# Editing an antibody against DhaM

The starting design is an antibody Fv, a heavy and a light variable domain, set against DhaM, the phosphotransferase subunit of the PTS-dependent dihydroxyacetone kinase from Lactococcus lactis subsp. lactis. Nothing is measured in a lab: the structures are predicted, and each effect is judged from the modelled interface.

Target: MTYGIVIVSHSPEIASGLKKLIREVAKNISLTAIGGLENGEIGTSFDRVMNAIEENEADNLLTFFDLGSARMNLDLVSEMTDKELTIFNVPLIEGAYTASALLEAGATFEAIKEQLEKMLIEK

Starting design: VH: QVQLQESGPGLVKPSQTLSLTCSFSGFSLTKKHSTYGWIRQPSGKGLEWLAHIDWRDTKYYNPSLKSRLTISKDTSKNQVSLKITSVTAADTAVYFCAHANHRDGRIDYWGQGTLVTVSS VL: DIQMTQSTSSLSASVGDRVTITCRASQSISKFLNWYQQKPGKAVKLLIYYASKLQSGVPSRFSGSGSGTDYTLTISSLQQEDFATYFCQQGFIYPLTFGQGTKLEIK

In silico complex, binder last:
């Protein structure tokens, strides 16, 4: 897969629940979701985010996050990985779901990006 | 200066495999976001996208033909190849190799095309 | 798959004419519409991408417009070298698909 989806949340339950929701409409996409710290507590871990990025089969990743410190870890991982990350400032659920449905349907990256730009928010 | 040159057999018998090669100059096959692929045009008909291969060797096929298509890339020779198995008269066409932008699907450079005829 | 329809297969015009070629998609393609020029014996040339953006090296007499399902290519003052076949192509969803072409002929 050339393109894939990565979800980063402070909550393991949000990440797993959103992945399950997306799989109802996007069964074939490359999708990884990570939430919480190593011990299952609320937060984000650089190492867990790095693993989610590297474990995704795709080389070009559309990334979605819930809160600002998740963005910080995505920025750091983006500097260290050979993969290309695009980090979207969109609502986590609506953004990841829309991008995943479009990717499953075969939409081009620019078509997906254009749709996501309609839902940009401050985070 | 960008050049794309197709090479093909000209004539292929039904049920055989059609093999095409495209040689690129002025491009690196490893350049990020570039894709290379094939489009065909049957006589007097429209253009049909067949397949793309990107700089990371990820392959995309037209679903209507996927079972018969194989695209490959040789970076040392700067070449992209296409095979079509079990050909019929419907596969008679001019075949174009192409360079495309993977992000938005535009095809920014085309070869001149090579005619392949499927006939007994 | 998204079907692309060019309802006019052949169009006659004279040098200096303003020419409009139309293209319709079977669903909205959000301006991810490209135009190409094909002449016998020559490589196909990209003219317009994203409905209205002119490709580098293409004369300014070519322009594109449209949104949703309906798109047009316009040549503002036809030149001798513009007699060719013109194709639209959508870049919204794979597989990439083309219109059947519109052949522009000398009147």
């Amino acid at each position: 897969m050339t393109y894939g989806i990565v979800i980063v949340s402070h909550s393991p339950e949000i990440a797993s629940g959103l992945k399950k929701l997306i799989r109802e409409v996007a069964k074939n996409i490359s999708l990884t979701a990570i939430g919480g710290l190593e011990n299952g507590e609320i937060g984000t871990s650089f190492d867990r985010v790095m693993n989610a990025i590297e474990e995704n089969e795709a080389d070009n990743l559309l990334t979605f996050f819930d809160l600002g410190s998740a963005r910080m870890n995505l920025d750091l991982v983006s500097e260290m990985t050979d993969k290309e990350l695009t980090i979207f400032n969109v609502p986590l659920i609506e953004g990841a779901y829309t991008a995943s449905a479009l990717l499953e349907a075969g939409a081009t990256f620019e078509a997906i990006k254009e749709q996501l730009e309609k839902m940009l928010i401050e985070k | 200066q960008v050049q794309l040159q197709e090479s093909g057999p000209g004539l292929v018998k039904p049920s055989q495999t059609l093999s095409l090669t495209c040689s690129f100059s002025g491009f690196s096959l490893t350049k990020k976001h570039s894709t290379y692929g094939w489009i065909r045009q049957p006589s007097g008909k429209g253009l049909e996208w067949l397949a793309h291969i990107d700089w990371r060797d990820t392959k995309y096929y037209n679903p209507s033909l996927k079972s018969r298509l194989t695209i490959s890339k040789d970076t040392s020779k700067n070449q992209v190849s296409l095979k079509i198995t079990s050909v019929t008269a419907a596969d008679t066409a001019v075949y174009f190799c192409a360079h495309a932008n993977h992000r938005d699907g535009r095809i920014d450079y085309w070869g001149q095309g090579t005619l392949v005829t499927v006939s007994s | 798959d998204i079907q692309m329809t060019q309802s006019t297969s052949s169009l006659s015009a004279s040098v200096g004419d303003r020419v409009t070629i139309t293209c319709r998609a079977s669903q909205s393609i959000s301006k991810f519409l490209n135009w190409y020029q094909q002449k016998p014996g020559k490589a196909v040339k990209l003219l317009i991408y994203y409905a209205s953006k002119l490709q580098s090296g293409v004369p300014s007499r070519f322009s594109g417009s449209g949104s949703g399902t309906d798109y047009t290519l316009t040549i503002s003052s036809l030149q001798q070298e513009d007699f060719a076949t013109y194709f639209c192509q959508q870049g919204f969803i794979y597989p990439l698909t083309f219109g059947q072409g519109t052949k522009l002929e000398i009147k």

Antibody residues are marked heavy or light and numbered sequentially along each chain.

Heavy K32 and H33, in CDR-H1, meet E84 on a target strand, while CDR-H2 lies against the target's N-terminus and D59. In CDR-H3, heavy H102 rests on target T2 and Y3, and heavy R103 pairs with target E84 and E110. The light chain follows the target's G106–T108 loop and the helix after it.

Each step edits the reference, meaning the best design so far.

## Step 1: heavy H33S/H102K

Q: What happens when two histidines, in CDR-H1 and CDR-H3, become serine and lysine?

A: Predicted binding is much weaker. In the reference, heavy H33 hydrogen-bonds to target E84, and heavy H102 lies against target T2 and Y3. Serine has less reach and lysine has no ring, but the variant cannot be placed reliably, so either explanation is a guess.

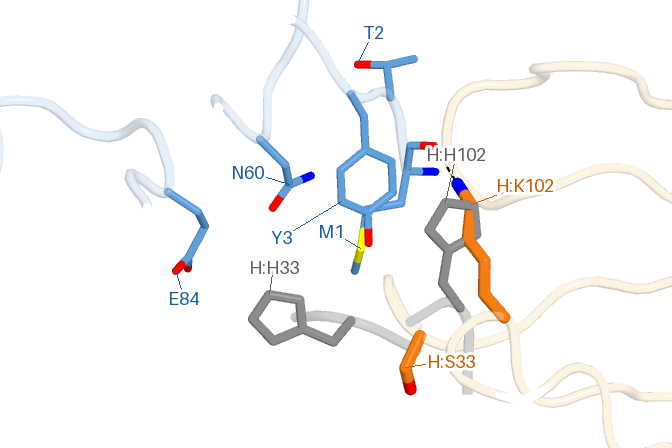
Heavy H33S/H102K near target T2, Y3 and E84, with old side chains gray, new ones orange and target residues blue. These views use one predicted model apiece and draw its polar contacts as dashes; the text counts only contacts that most of the models share.

## Step 2: heavy R56Y/light F32Y

Q: How do tyrosines fare in CDR-H2 and CDR-L1?

A: The pair is computed to be strongly unfavorable. Heavy R56 forms a salt bridge with target D59, and light F32 covers target E110, A111 and E114. The edits remove a charge at one site and add a hydroxyl at the other. No dependable structure emerges to show which matters.

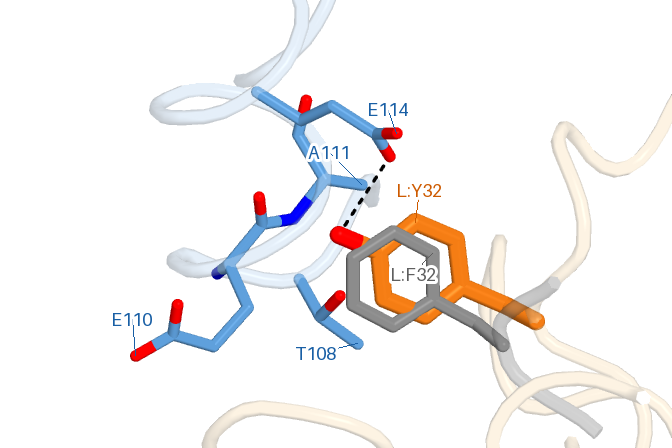
Light F32Y beside target E110, A111 and E114.

## Step 3: heavy T58L/R103W

Q: What do two hydrophobic replacements do in CDR-H2 and CDR-H3?

A: They are predicted to impair binding severely. Heavy T58 sits against target M1 and T2, while heavy R103 bridges target E84 and E110. Tryptophan cannot form those salt bridges, a plausible cost, though the new arrangement is uncertain.

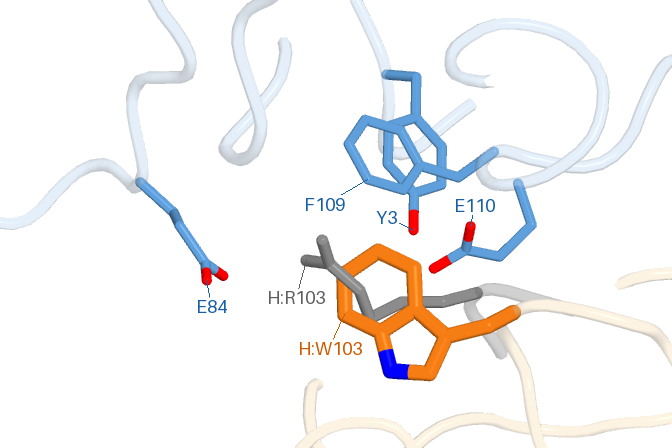
Heavy R103W among target Y3, E84, F109 and E110.

## Step 4: heavy R56Q/H102N

Q: What if both positions carry neutral amides?

A: The variant is predicted to bind more weakly. It gives up the charge that pairs with target D59 and the ring that rests on target T2 and Y3. Amides could form hydrogen bonds instead, but the complex is too uncertain to tell.

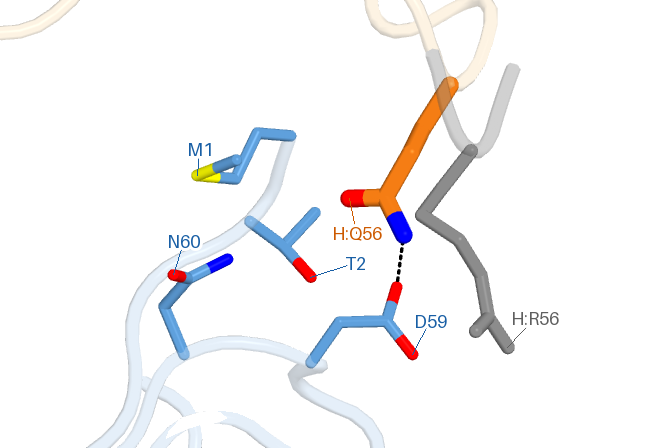
Heavy R56Q near target D59 and N60.

## Step 5: heavy R56S/H102E

Q: And if the same positions take serine and glutamate?

A: Predicted binding is much stronger, and this design becomes the reference. Heavy E102 lies against target Y3, as the histidine did, and adds a hydrogen bond to it. Heavy S56 only grazes target D59, so that salt bridge is evidently dispensable here. Light S30 also gains a hydrogen bond to target Q115.

A carboxylate is a good partner for a tyrosine hydroxyl, which may explain the gain, although neither edit is tested alone.

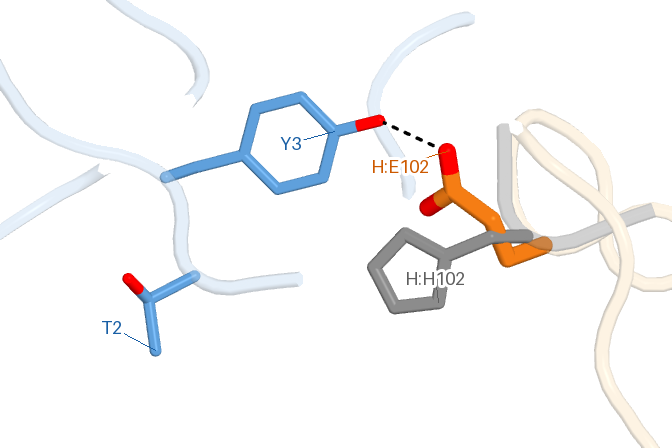
Heavy H102E beside target T2 and Y3.

## Step 6: heavy E102N/R103L

Q: How does CDR-H3 respond when two adjacent charges become neutral?

A: The change is computed to be highly unfavorable. It removes the glutamate bonded to target Y3 and the arginine paired with target E84 and E110. These polar contacts probably help seat the loop, but there is no trustworthy structure of the variant to check.

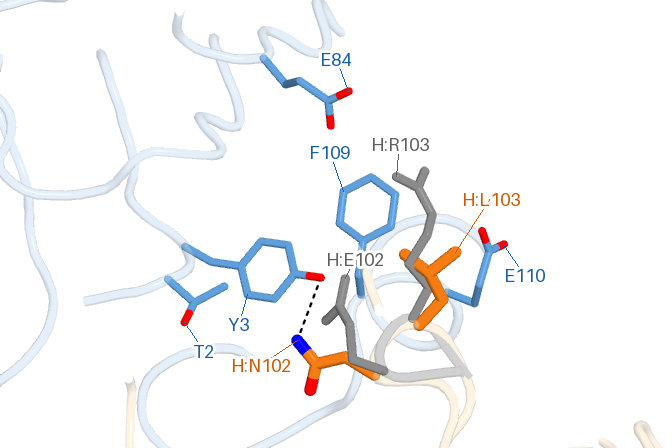
Heavy E102N/R103L near target Y3, E84, F109 and E110.

## Step 7: heavy H33N/S56Q

Q: What comes of placing amides in CDR-H1 and CDR-H2?

A: Predicted binding is weaker. Heavy Q56 reaches target D59 with a hydrogen bond, but heavy N33 loses the histidine's bond to target E84 and only brushes target Y3. Heavy E102 switches from target Y3 to T2, and heavy R103 loses its bridge to target E110. These losses seem to outweigh the gains, which include a salt bridge from heavy K32 to target E84.

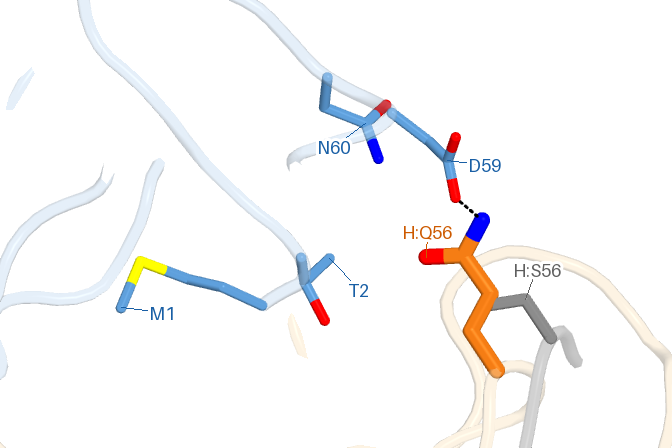
Heavy S56Q near target D59 and N60.

## Step 8: heavy T58W/R103H

Q: What is the effect of aromatic rings at these two positions?

A: The design is predicted to bind far more weakly. Heavy T58 has only glancing contact with target M1 and T2, whereas heavy R103 engages both target E84 and E110. Histidine, shorter and mostly neutral, is probably a poor substitute, and tryptophan may crowd the N-terminus. The model settles on no clear placement.

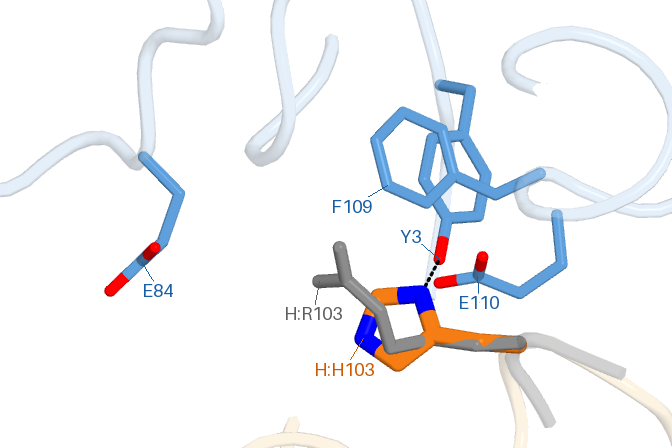
Heavy R103H among target Y3, E84, F109 and E110.

## Step 9: light G91S/F92Y

Q: What do two added hydroxyl groups do in CDR-L3?

A: They are predicted to improve binding slightly, and both are carried forward. The two positions keep their backbone hydrogen bonds to target T108, and light Y92 covers target A111 as the phenylalanine did. Bonding through the backbone may be why these side chains can change. Elsewhere, heavy R103 loses its bridge to target E110 and light S30 its bond to target Q115, so the contacts do not explain the small gain.

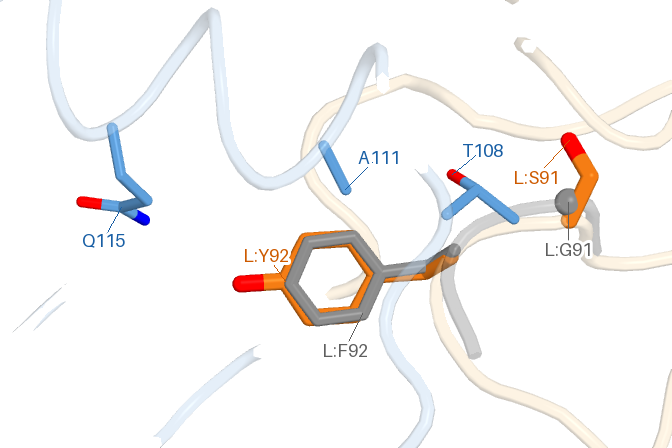
Light G91S/F92Y beside target T108, A111 and Q115.

## Step 10: heavy H33Y/light F32K

Q: How does a tyrosine in CDR-H1 combine with a lysine in CDR-L1?

A: Predicted binding is far weaker. In the reference, heavy H33 bonds to target E84, and light F32 lies across target E110, A111 and E114. Lysine might seem a match for those glutamates, but it lacks a flat face to lay against the helix. Without a reliable structure, that reading is tentative.

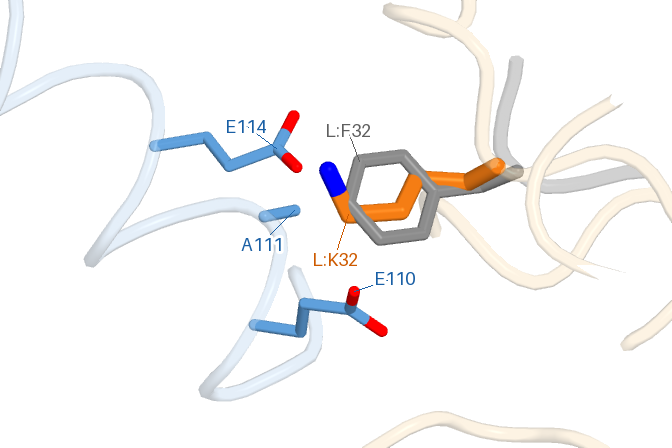
Light F32K beside target E110, A111 and E114.

## Step 11: heavy H33Y/T35S

Q: What if the same tyrosine comes with a nearby serine in CDR-H1?

A: This pair is computed to be favorable and joins the reference. Heavy Y33 keeps the hydrogen bond to target E84, while heavy position 35 has no lasting target contact before or after. Heavy K32 gains a salt bridge to target E84, light I93 reaches target A105, and heavy D54, W55 and Y60 lose contacts with target T2.

The benefit may come from this wider resettling. The result also points to light F32K as the likelier problem in step 10.

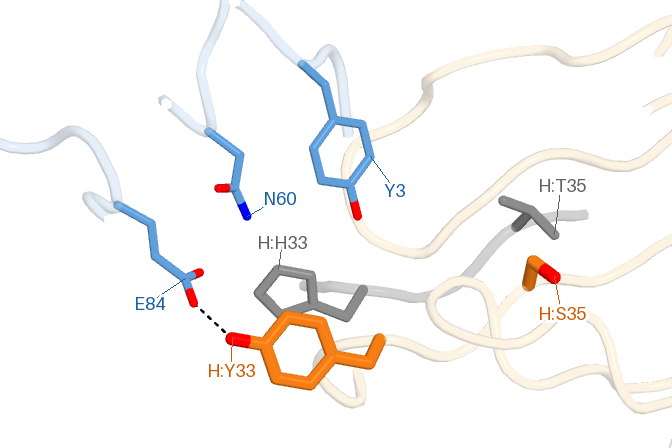
Heavy H33Y/T35S with target Y3, N60 and E84.

## Step 12: heavy E102N/R103L

Q: How do the edits of step 6 behave in the current reference?

A: Again they are predicted to impair binding greatly. Heavy N102 loses the hydrogen bond to target Y3 and merely skims it. Heavy L103 keeps the backbone bonds to target F109 and E110 and still rests on F109, but the salt bridge to target E84 is gone. Backbone pairing apparently cannot make up for the two charged side chains.

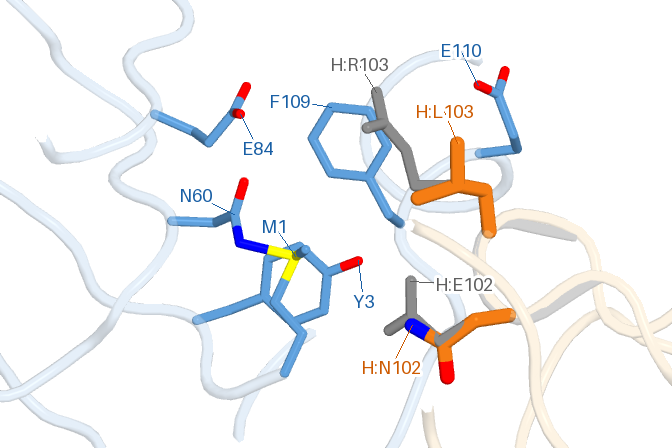
Heavy E102N/R103L with target M1, Y3, E84, F109 and E110.

## Step 13: heavy R103D/light I93L

Q: What follows from a charge reversal in CDR-H3 and a leucine in CDR-L3?

A: The variant is predicted to bind much more weakly. The antibody shifts, and heavy D103 pairs with target K113 in place of the arginine's partners. Heavy Y33 loses its bond to target E84, and heavy E102 leaves target Y3. Light L93 touches only target A107, where isoleucine spanned A105 to A107. The new salt bridge seems to come at the expense of the surrounding fit.

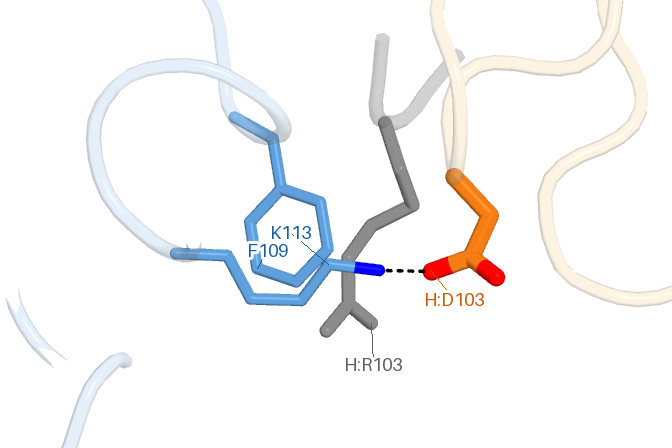
Heavy R103D near target F109 and K113, with the old binder laid onto the new pose.

## Step 14: heavy E102V/D104N

Q: What happens when the acids flanking heavy R103 become neutral?

A: The result is computed to be strongly unfavorable. Heavy N104 rests on target E110 as the aspartate did, but heavy V102, whose side chain cannot hydrogen-bond, loses target Y3 and finds no stable partner. Heavy R103 regains its bridge to target E110 yet loses its backbone bond to target F109. The contacts make valine the likelier cause.

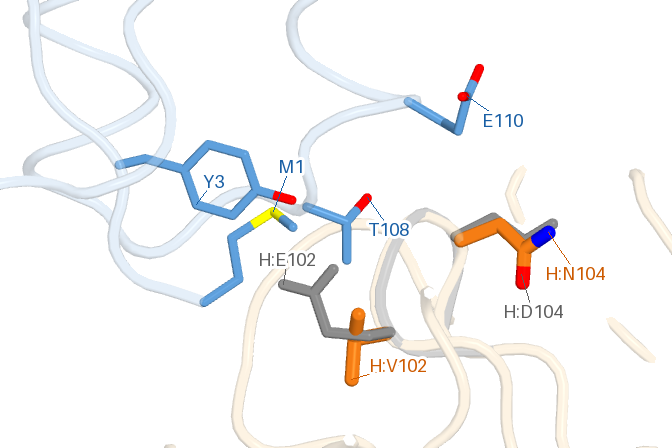
Heavy E102V/D104N with target Y3, T108 and E110.

## Step 15: heavy D54F/T58F

Q: How do two phenylalanines fare in CDR-H2?

A: Predicted binding is much weaker. Heavy D54 and T58 both hydrogen-bond to the backbone of target M1. Phenylalanine side chains cannot do so and may be too bulky here, though the variant yields no credible complex to inspect.

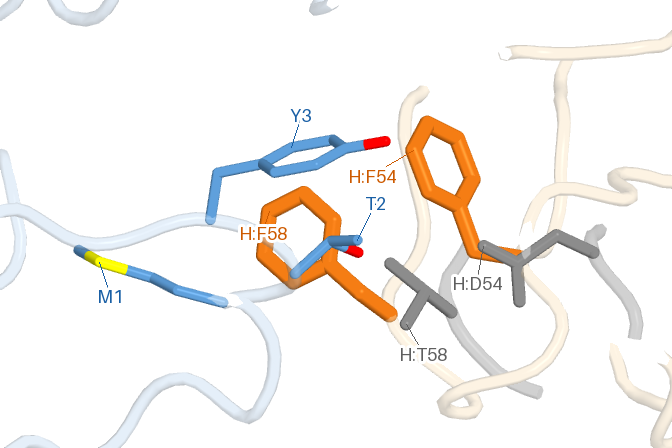
Heavy D54F/T58F near target M1, T2 and Y3.

## The final design

The best design is the reference from step 11, carrying heavy H33Y/T35S/R56S/H102E and light G91S/F92Y. It is predicted to bind far more tightly than the start, and its interface is modelled with confidence.

Final design: VH: QVQLQESGPGLVKPSQTLSLTCSFSGFSLTKKYSSYGWIRQPSGKGLEWLAHIDWSDTKYYNPSLKSRLTISKDTSKNQVSLKITSVTAADTAVYFCAHANERDGRIDYWGQGTLVTVSS VL: DIQMTQSTSSLSASVGDRVTITCRASQSISKFLNWYQQKPGKAVKLLIYYASKLQSGVPSRFSGSGSGTDYTLTISSLQQEDFATYFCQQSYIYPLTFGQGTKLEIK

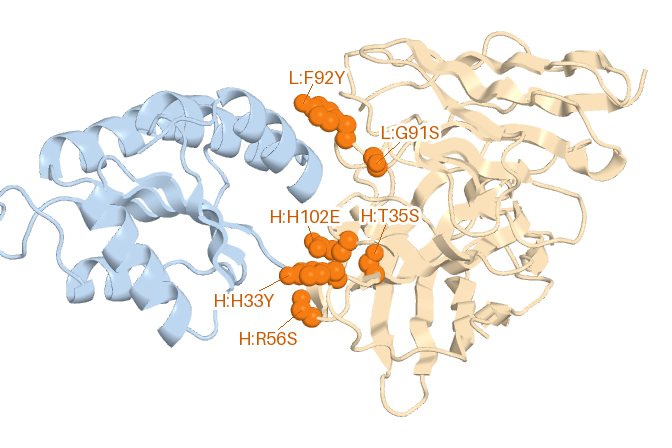
The final complex, with the target pale blue, the binder pale orange and side chains that differ from the start as orange spheres.

## What DhaM wants from a binder

Because the edits come in pairs, preferences at single positions are inferences. The predictions most consistently favor a charged CDR-H3: glutamate at heavy 102 to hydrogen-bond with target Y3, and arginine at heavy 103 to reach target E84 while its backbone pairs with target F109 and E110.

Around that core, they favor heavy K32 and a hydrogen-bonding ring such as tyrosine at heavy 33, both facing target E84. Small polar side chains at heavy 54, 56 and 58 join heavy Y60 in holding the backbone of target M1. On the light chain, they favor F32 against the target helix, Y50 bonded to target E114, and a CDR-L3 that pairs its backbone with target G106 and T108, with an aromatic ring at light 92 and isoleucine at light 93.

The predictions argue against replacing heavy R103, neutralizing heavy E102, putting bulky hydrophobic residues at heavy 54 or 58, or trading light F32 for lysine or tyrosine. An extra salt bridge is no guarantee: the design with the strongest predicted binding does without the original ones to target D59 and E110.